# Side-chain swaps in a minibinder against a TrmH family RNA methyltransferase

The target is a bacterial RNA methyltransferase of the TrmH family. The site considered here consists mostly of loops, which present a mixture of aromatic, aliphatic and polar side chains.

Target sequence: MRPWPTENPPLIGIIDNIRSLHNVGAIFRSADGAGFGGLILCGITAQPPRAEIRKSALGAEDFVPWRYEKNTADAIKSSREAGYKIVALECNSSSKPLAEFMPGEKTALVTGNEFYGLNDEILQLCDEVRDLPMRGEKVSLNVSVAFGIAAYELAKHFDNK

Starting minibinder, 63 residues: SERLRRMRRELFDEMTEAAKEIGDEEGTDELYELYDRFIGADEDDEALVRRLARRLARLRARQ

Predicted structure:
Amino acid sequence: MRPWPTENPPLIGIIDNIRSLHNVGAIFRSADGAGFGGLILCGITAQPPRAEIRKSALGAEDFVPWRYEKNTADAIKSSREAGYKIVALECNSSSKPLAEFMPGEKTALVTGNEFYGLNDEILQLCDEVRDLPMRGEKVSLNVSVAFGIAAYELAKHFDNK
Amino acid sequence: SERLRRMRRELFDEMTEAAKEIGDEEGTDELYELYDRFIGADEDDEALVRRLARRLARLRARQ
């Protein structure tokens, strides 16, 4: 397991109350693939090591630094203090397409619970709320799938380095 | 119903608050079991929601 980086990486994830071991492992795999420098696992979010996490992460949890915070709001506040623009991945009446988001020099992607998403307290702490537009019959994506799409969309802005 | 949906959301919110309070392994394991039962339950099962809420209240009181 890599230690949390001493210099703030340009992309990190803040994972709010995602309990499913499969979803957490898939998020690690997508974070590794997209080049995220860290994941902050918050609340009831499952933590490595777990056999079921390894099954979906395929070892990515060994390469993506992670740390735990009991309180997601504290993770957001500390990341803002470290210079991160905080973007929530959530679909509501006020959200805008993620594809139109302009990342700062450092960006933290916040994603929420598989069934209840991000609550209003957390959304109010975020700088922006961005979604992935749904064009078919379903109103949402699996949280790990949404994270993966969003992670790669954000990574495009940092590819030159 | 709308009332039951609200009750379920409130129970979920209380579980995430409890996660901030619990400082021991046994309490954490019990919270995870409560969450897993809650998510696995039929959304129309009001009796289960009430039972889980009482178990959560007792867990939080022990902290």

All structures and binding effects described here are predicted by computation, and none is measured experimentally.

At the start, the binder's first helix lies against target residues including Asn17, Gly43 and Tyr116. The following loop reaches target Lys70, and the second helix covers target Arg19, Ile44 and Phe115. Each variant is made from the best design so far and compared with it.

## T16N and E17D

These first-helix swaps are expected to give a weaker binder. Binder Thr16 packs against target Asn17, whereas Asn16 hydrogen-bonds to target Arg19. Shortening binder Glu17 removes a like-charge approach to target Glu121, but the binder shifts, gaining packing at target Phe115 and Arg19 while losing it at Asn113, Gly43 and Asn71. The losses may outweigh any electrostatic relief.

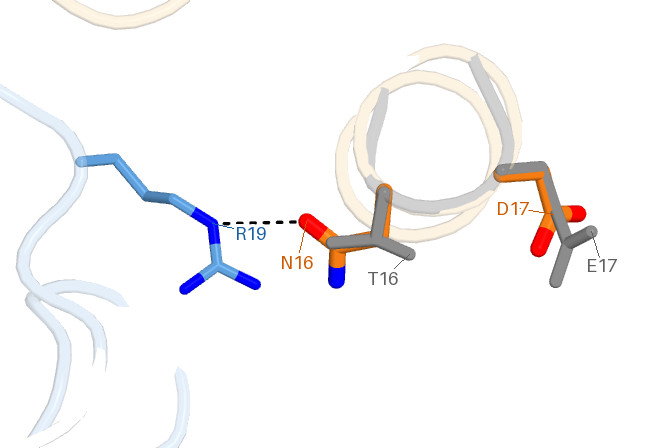
T16N and E17D near target Arg19, with the old binder laid onto the new pose, old side chains in gray, new ones in orange and the target residue in blue. Only one of the repeated predictions is pictured each time, with dashes for its possible hydrogen bonds; only those that persist from model to model count as bonds in the text.

## I22V and Y32F

This variant is expected to be a much weaker binder. Binder Ile22, in the loop, has a backbone hydrogen bond with target Lys70, and binder Tyr32 rests on target Arg19 and Ile44. Although only a methylene and a hydroxyl are removed, the variant cannot be placed reliably, and either swap could be responsible.

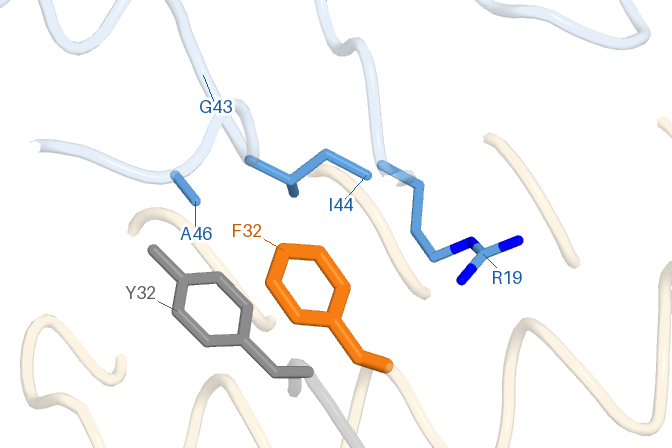
Y32F beside target Arg19, Gly43, Ile44 and Ala46.

## I39L

A weaker binder is expected from this second-helix swap. Leucine packs against target Phe115 as isoleucine does, and binder Asp36 even gains a salt bridge to target Arg19, so the contacts do not explain the decline.

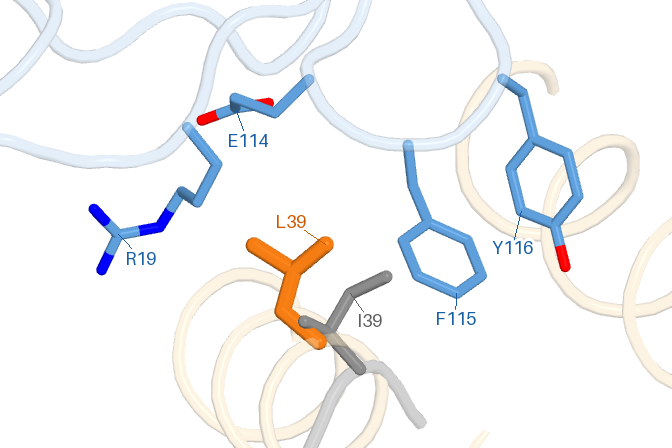
I39L near target Arg19, Phe115 and Tyr116.

## T16H and F38T

Together these swaps are expected to weaken binding greatly. Binder Thr16 and Phe38 originally lie against target Asn17 and Tyr116, respectively, and the variant has no dependable pose. Histidine may crowd the first contact, or threonine may be too small to maintain the second.

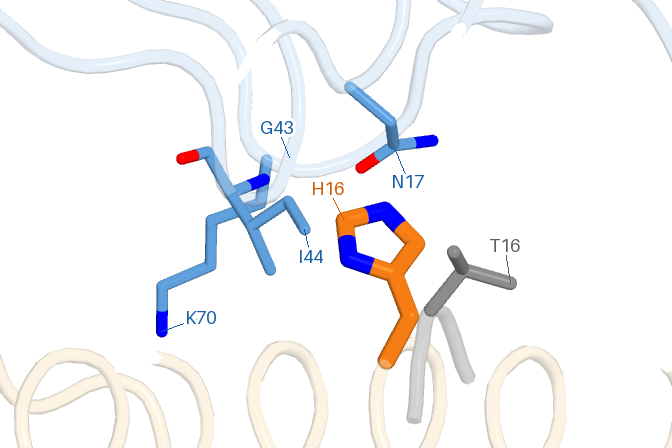
T16H, laid onto the earlier pose, near target Asn17, Gly43 and Ile44.

## K20W and I22D

The prediction is a much weaker binder, with no clear docking arrangement. Before the swaps, binder Lys20 packs against target Asn71, near the backbone hydrogen bond between binder Ile22 and target Lys70. A rigid indole may fit poorly in place of flexible lysine, and aspartate may alter the binder's loop.

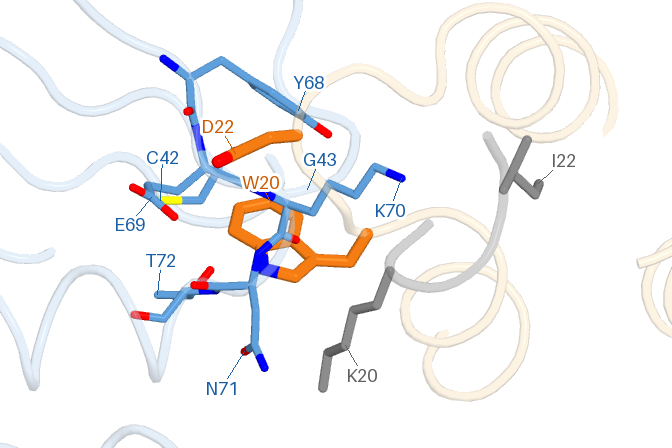
K20W and I22D, laid onto the earlier pose, near target Tyr68, Lys70 and Asn71.

## R9K and Y35S

Expected binding is far weaker with this pair. Binder Arg9 leans on target Tyr116, while binder Tyr35 packs against target Arg19 and Ile44 and hydrogen-bonds to Asn113. Serine keeps a hydroxyl but lacks the ring's surface and reach. That could explain the uncertain placement, although R9K may contribute.

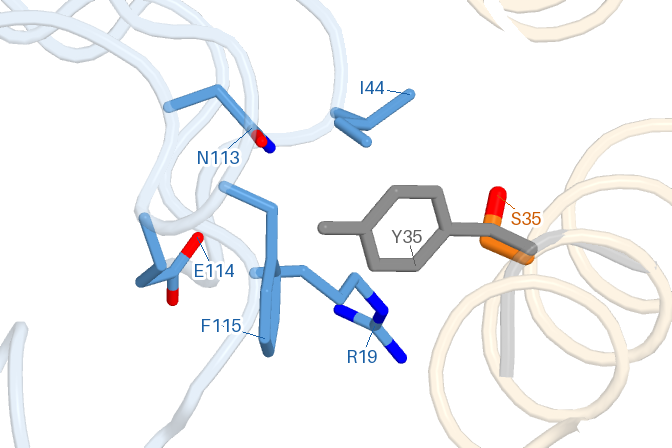
Y35S, laid onto the earlier pose, facing target Arg19, Ile44 and Asn113.

## L48A

This variant is expected to be a stronger binder, and it replaces the starting sequence as the best design so far. Binder position 48 lies in the third helix, where neither leucine nor alanine touches the target consistently. The contacts offer no explanation, and the effect may arise indirectly through packing among the binder's helices.

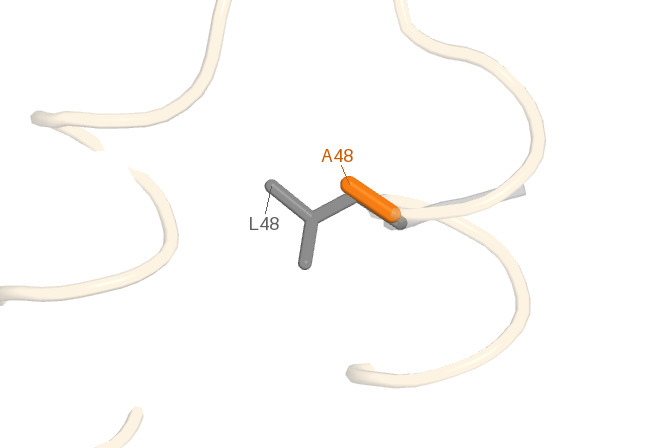
L48A, with no target residue close enough to be drawn.

## L31M

Methionine here is expected to make a much weaker binder than the L48A design. Binder Leu31, in the second helix, sits against target Ile44, and this swap alone leaves the pose unresolved. Both side chains are hydrophobic, which suggests that leucine's compact, branched shape matters.

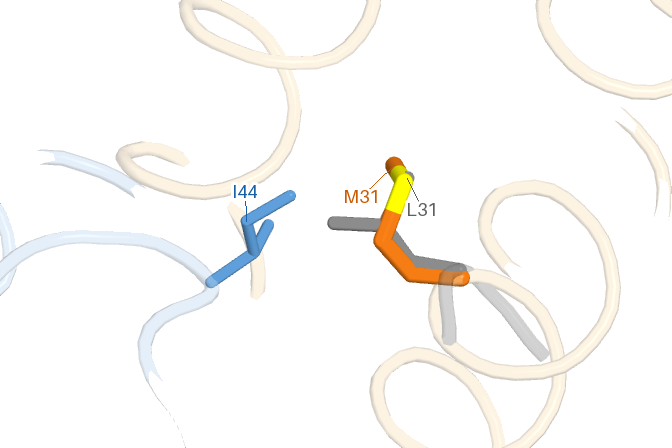
L31M, laid onto the earlier pose, beside target Ile44.

## R8Y and F12Y

A much weaker binder is expected from these first-helix swaps. Binder Arg8 only grazes target Tyr116, whereas binder Phe12 packs against both Tyr116 and Asn113 of the target. The variant has no trustworthy pose. Replacing a charged residue at the rim with a ring may be disruptive, but the pair does not isolate either swap.

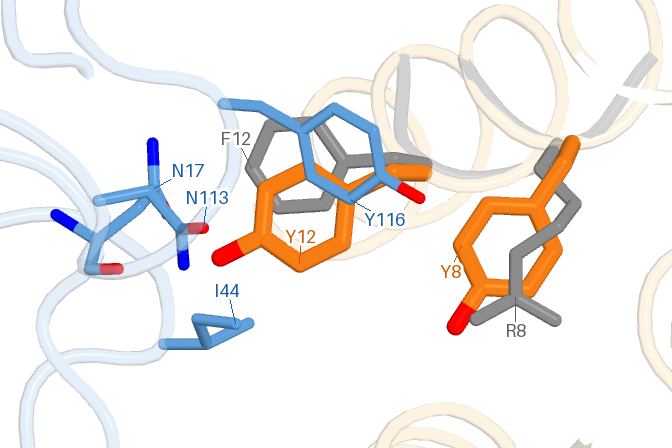
R8Y and F12Y, laid onto the earlier pose, near target Asn113 and Tyr116.

## R8W and Y35Q

This pair is expected to bind far more weakly, and its placement is uncertain. Tryptophan adds bulk where binder Arg8 brushes target Tyr116. Glutamine can form hydrogen bonds, but it probably cannot reproduce the broad packing of binder Tyr35 against target Arg19 and Ile44.

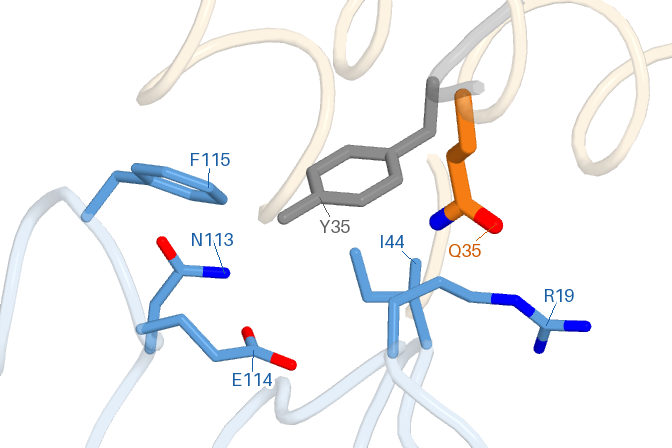
Y35Q, laid onto the earlier pose, near target Arg19, Ile44 and Asn113.

## D13L and T28R

The result is expected to be a stronger binder, so both swaps join L48A. Neither Asp13 in the binder's first helix nor Thr28 in its second makes a lasting target contact. Leu13 now packs against target Asn119, while Arg28 has no steady partner in this model. The added packing may help, as may the less negative charge.

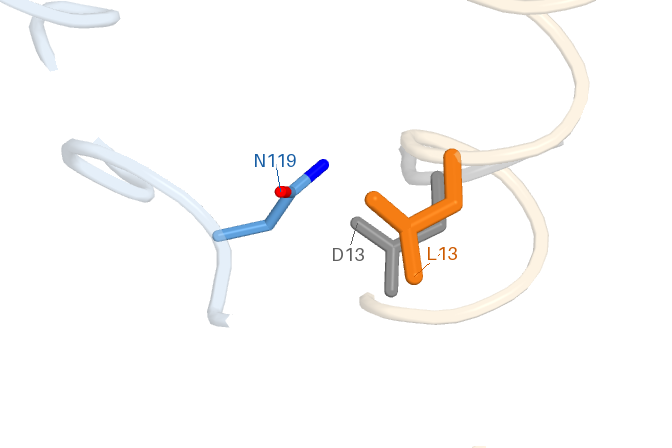
D13L beside target Asn119.

## L13I and A19D

Compared with the new best design so far, this variant is expected to be a much weaker binder, and it cannot be docked with confidence. Binder Ala19 lies against target Gly43, where a larger, charged aspartate probably has little room. Isoleucine might also disturb the contact of binder Leu13 with target Asn119.

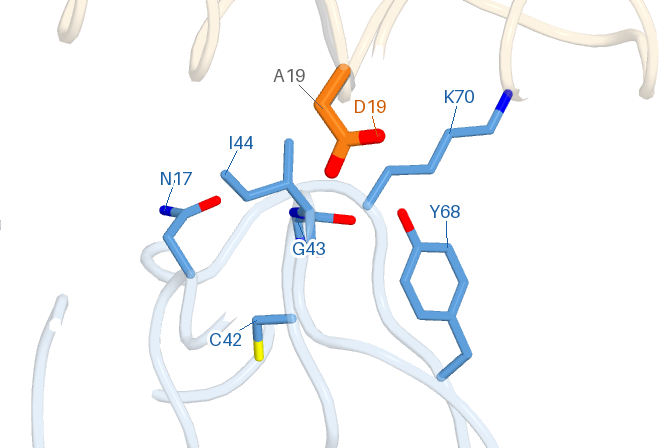
A19D, laid onto the earlier pose, near target Gly43, Tyr68 and Lys70.

## Y35H and I39V

Much weaker binding is expected, and no reliable pose emerges. Both swaps shrink side chains on the binder's second helix. Histidine may fail to span target Arg19, Ile44 and Asn113 as tyrosine does, and valine offers less surface to target Phe115.

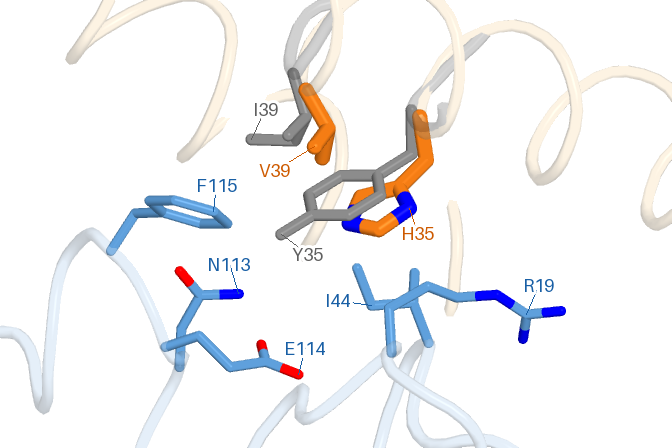
Y35H and I39V, laid onto the earlier pose, near target Arg19, Asn113 and Phe115.

## I39G

Removing this side chain is expected to give a much weaker binder. Binder Gly39 loses the packing against target Phe115 and only skims target Arg19. Binder Leu13 and Tyr32 also lose their packing on target Asn119 and Arg19, respectively. A new hydrogen bond from binder Tyr35 to the backbone of target Asn17 apparently does not compensate, and glycine may also loosen the helix.

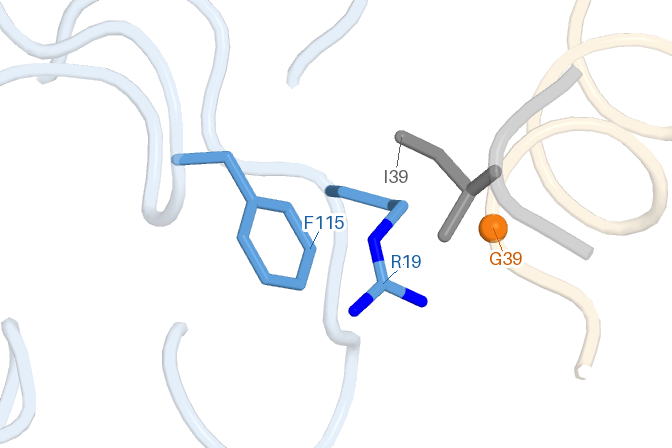
I39G near target Arg19 and Phe115.

## E43P

This variant is expected to bind about equally well and is not carried forward. Binder position 43 lies in a loop, and neither glutamate nor proline makes a persistent target contact, consistent with the neutral outcome.

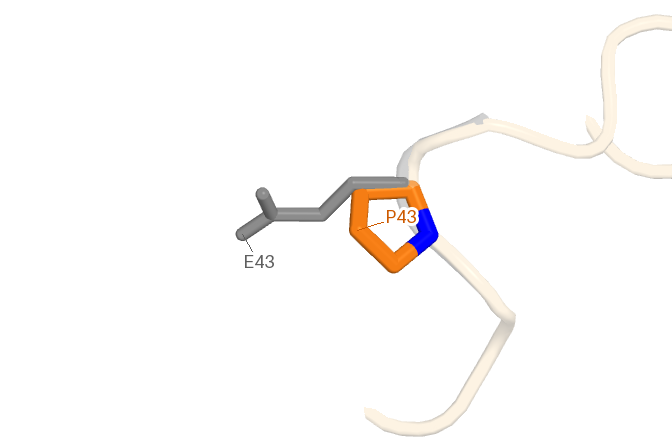
E43P, with no target residue near enough to show.

## F12Y and G23D

This variant is expected to be a stronger binder, and both swaps are kept. Binder Tyr12 preserves the packing against target Asn113 and Tyr116. In the binder's loop, Gly23 hardly reaches target Lys70, whereas Asp23 forms a salt bridge with it. The backbone hydrogen bond with Lys70 also passes from binder Ile22 to binder Lys20. The new charge pair is a plausible source of the gain, although it is not tested alone. Tyrosine's acceptance here suggests that the earlier R8Y and F12Y result reflects R8Y or the different sequence context.

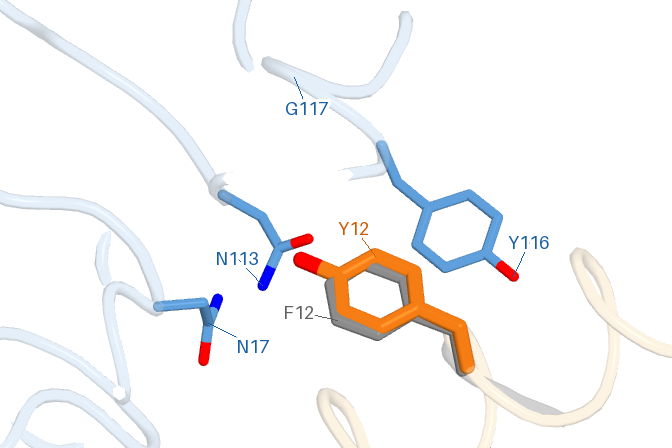
F12Y among target Asn17, Asn113, Tyr116 and Gly117.

## F12Y, D13L, G23D, T28R and L48A together

The best design overall carries these five swaps and is expected to be a much stronger binder than the start.

Final sequence: SERLRRMRRELYLEMTEAAKEIDDEEGRDELYELYDRFIGADEDDEAAVRRLARRLARLRARQ

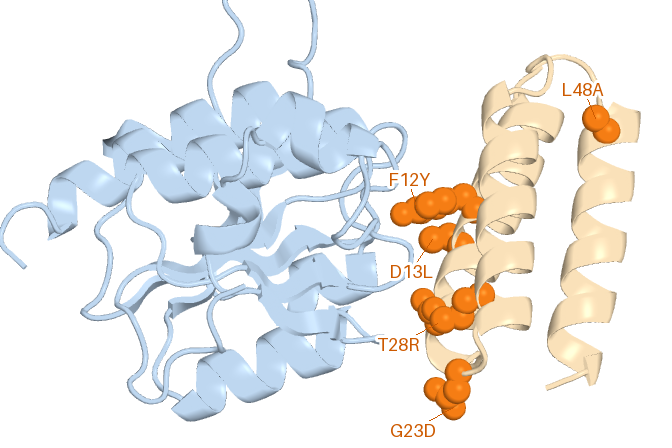
The whole final complex, with the target in pale blue, the binder in pale orange and the side chains that differ from the start as orange spheres.

The final interface is modelled with confidence. In it, binder Arg28 packs against target Tyr68 and hydrogen-bonds to both that residue and the backbone of target Gly43. Binder Lys20 forms a salt bridge with target Glu121, which remains close to the like charge of binder Glu17.

On the binder's second helix, the predictions favor closely fitted hydrophobic and aromatic side chains. Single swaps support Leu31 against target Ile44 and Ile39 against target Phe115. Paired swaps suggest keeping binder Tyr32 and Tyr35 over target Arg19 and Ile44, and binder Phe38 against target Tyr116.

On the first helix, they favor an aromatic ring at position 12, leucine at 13, and small residues at 16 and 19, opposite target Asn17 and Gly43. An acid at binder position 23 and arginine at 28 appear to complement target Lys70 and Tyr68, respectively, while alanine is preferred to leucine at binder position 48, away from the interface. The changes to avoid are reshaping binder Leu31 or Ile39 and, less certainly, shrinking its interface aromatics or adding bulk at positions 8, 16, 19 and 20.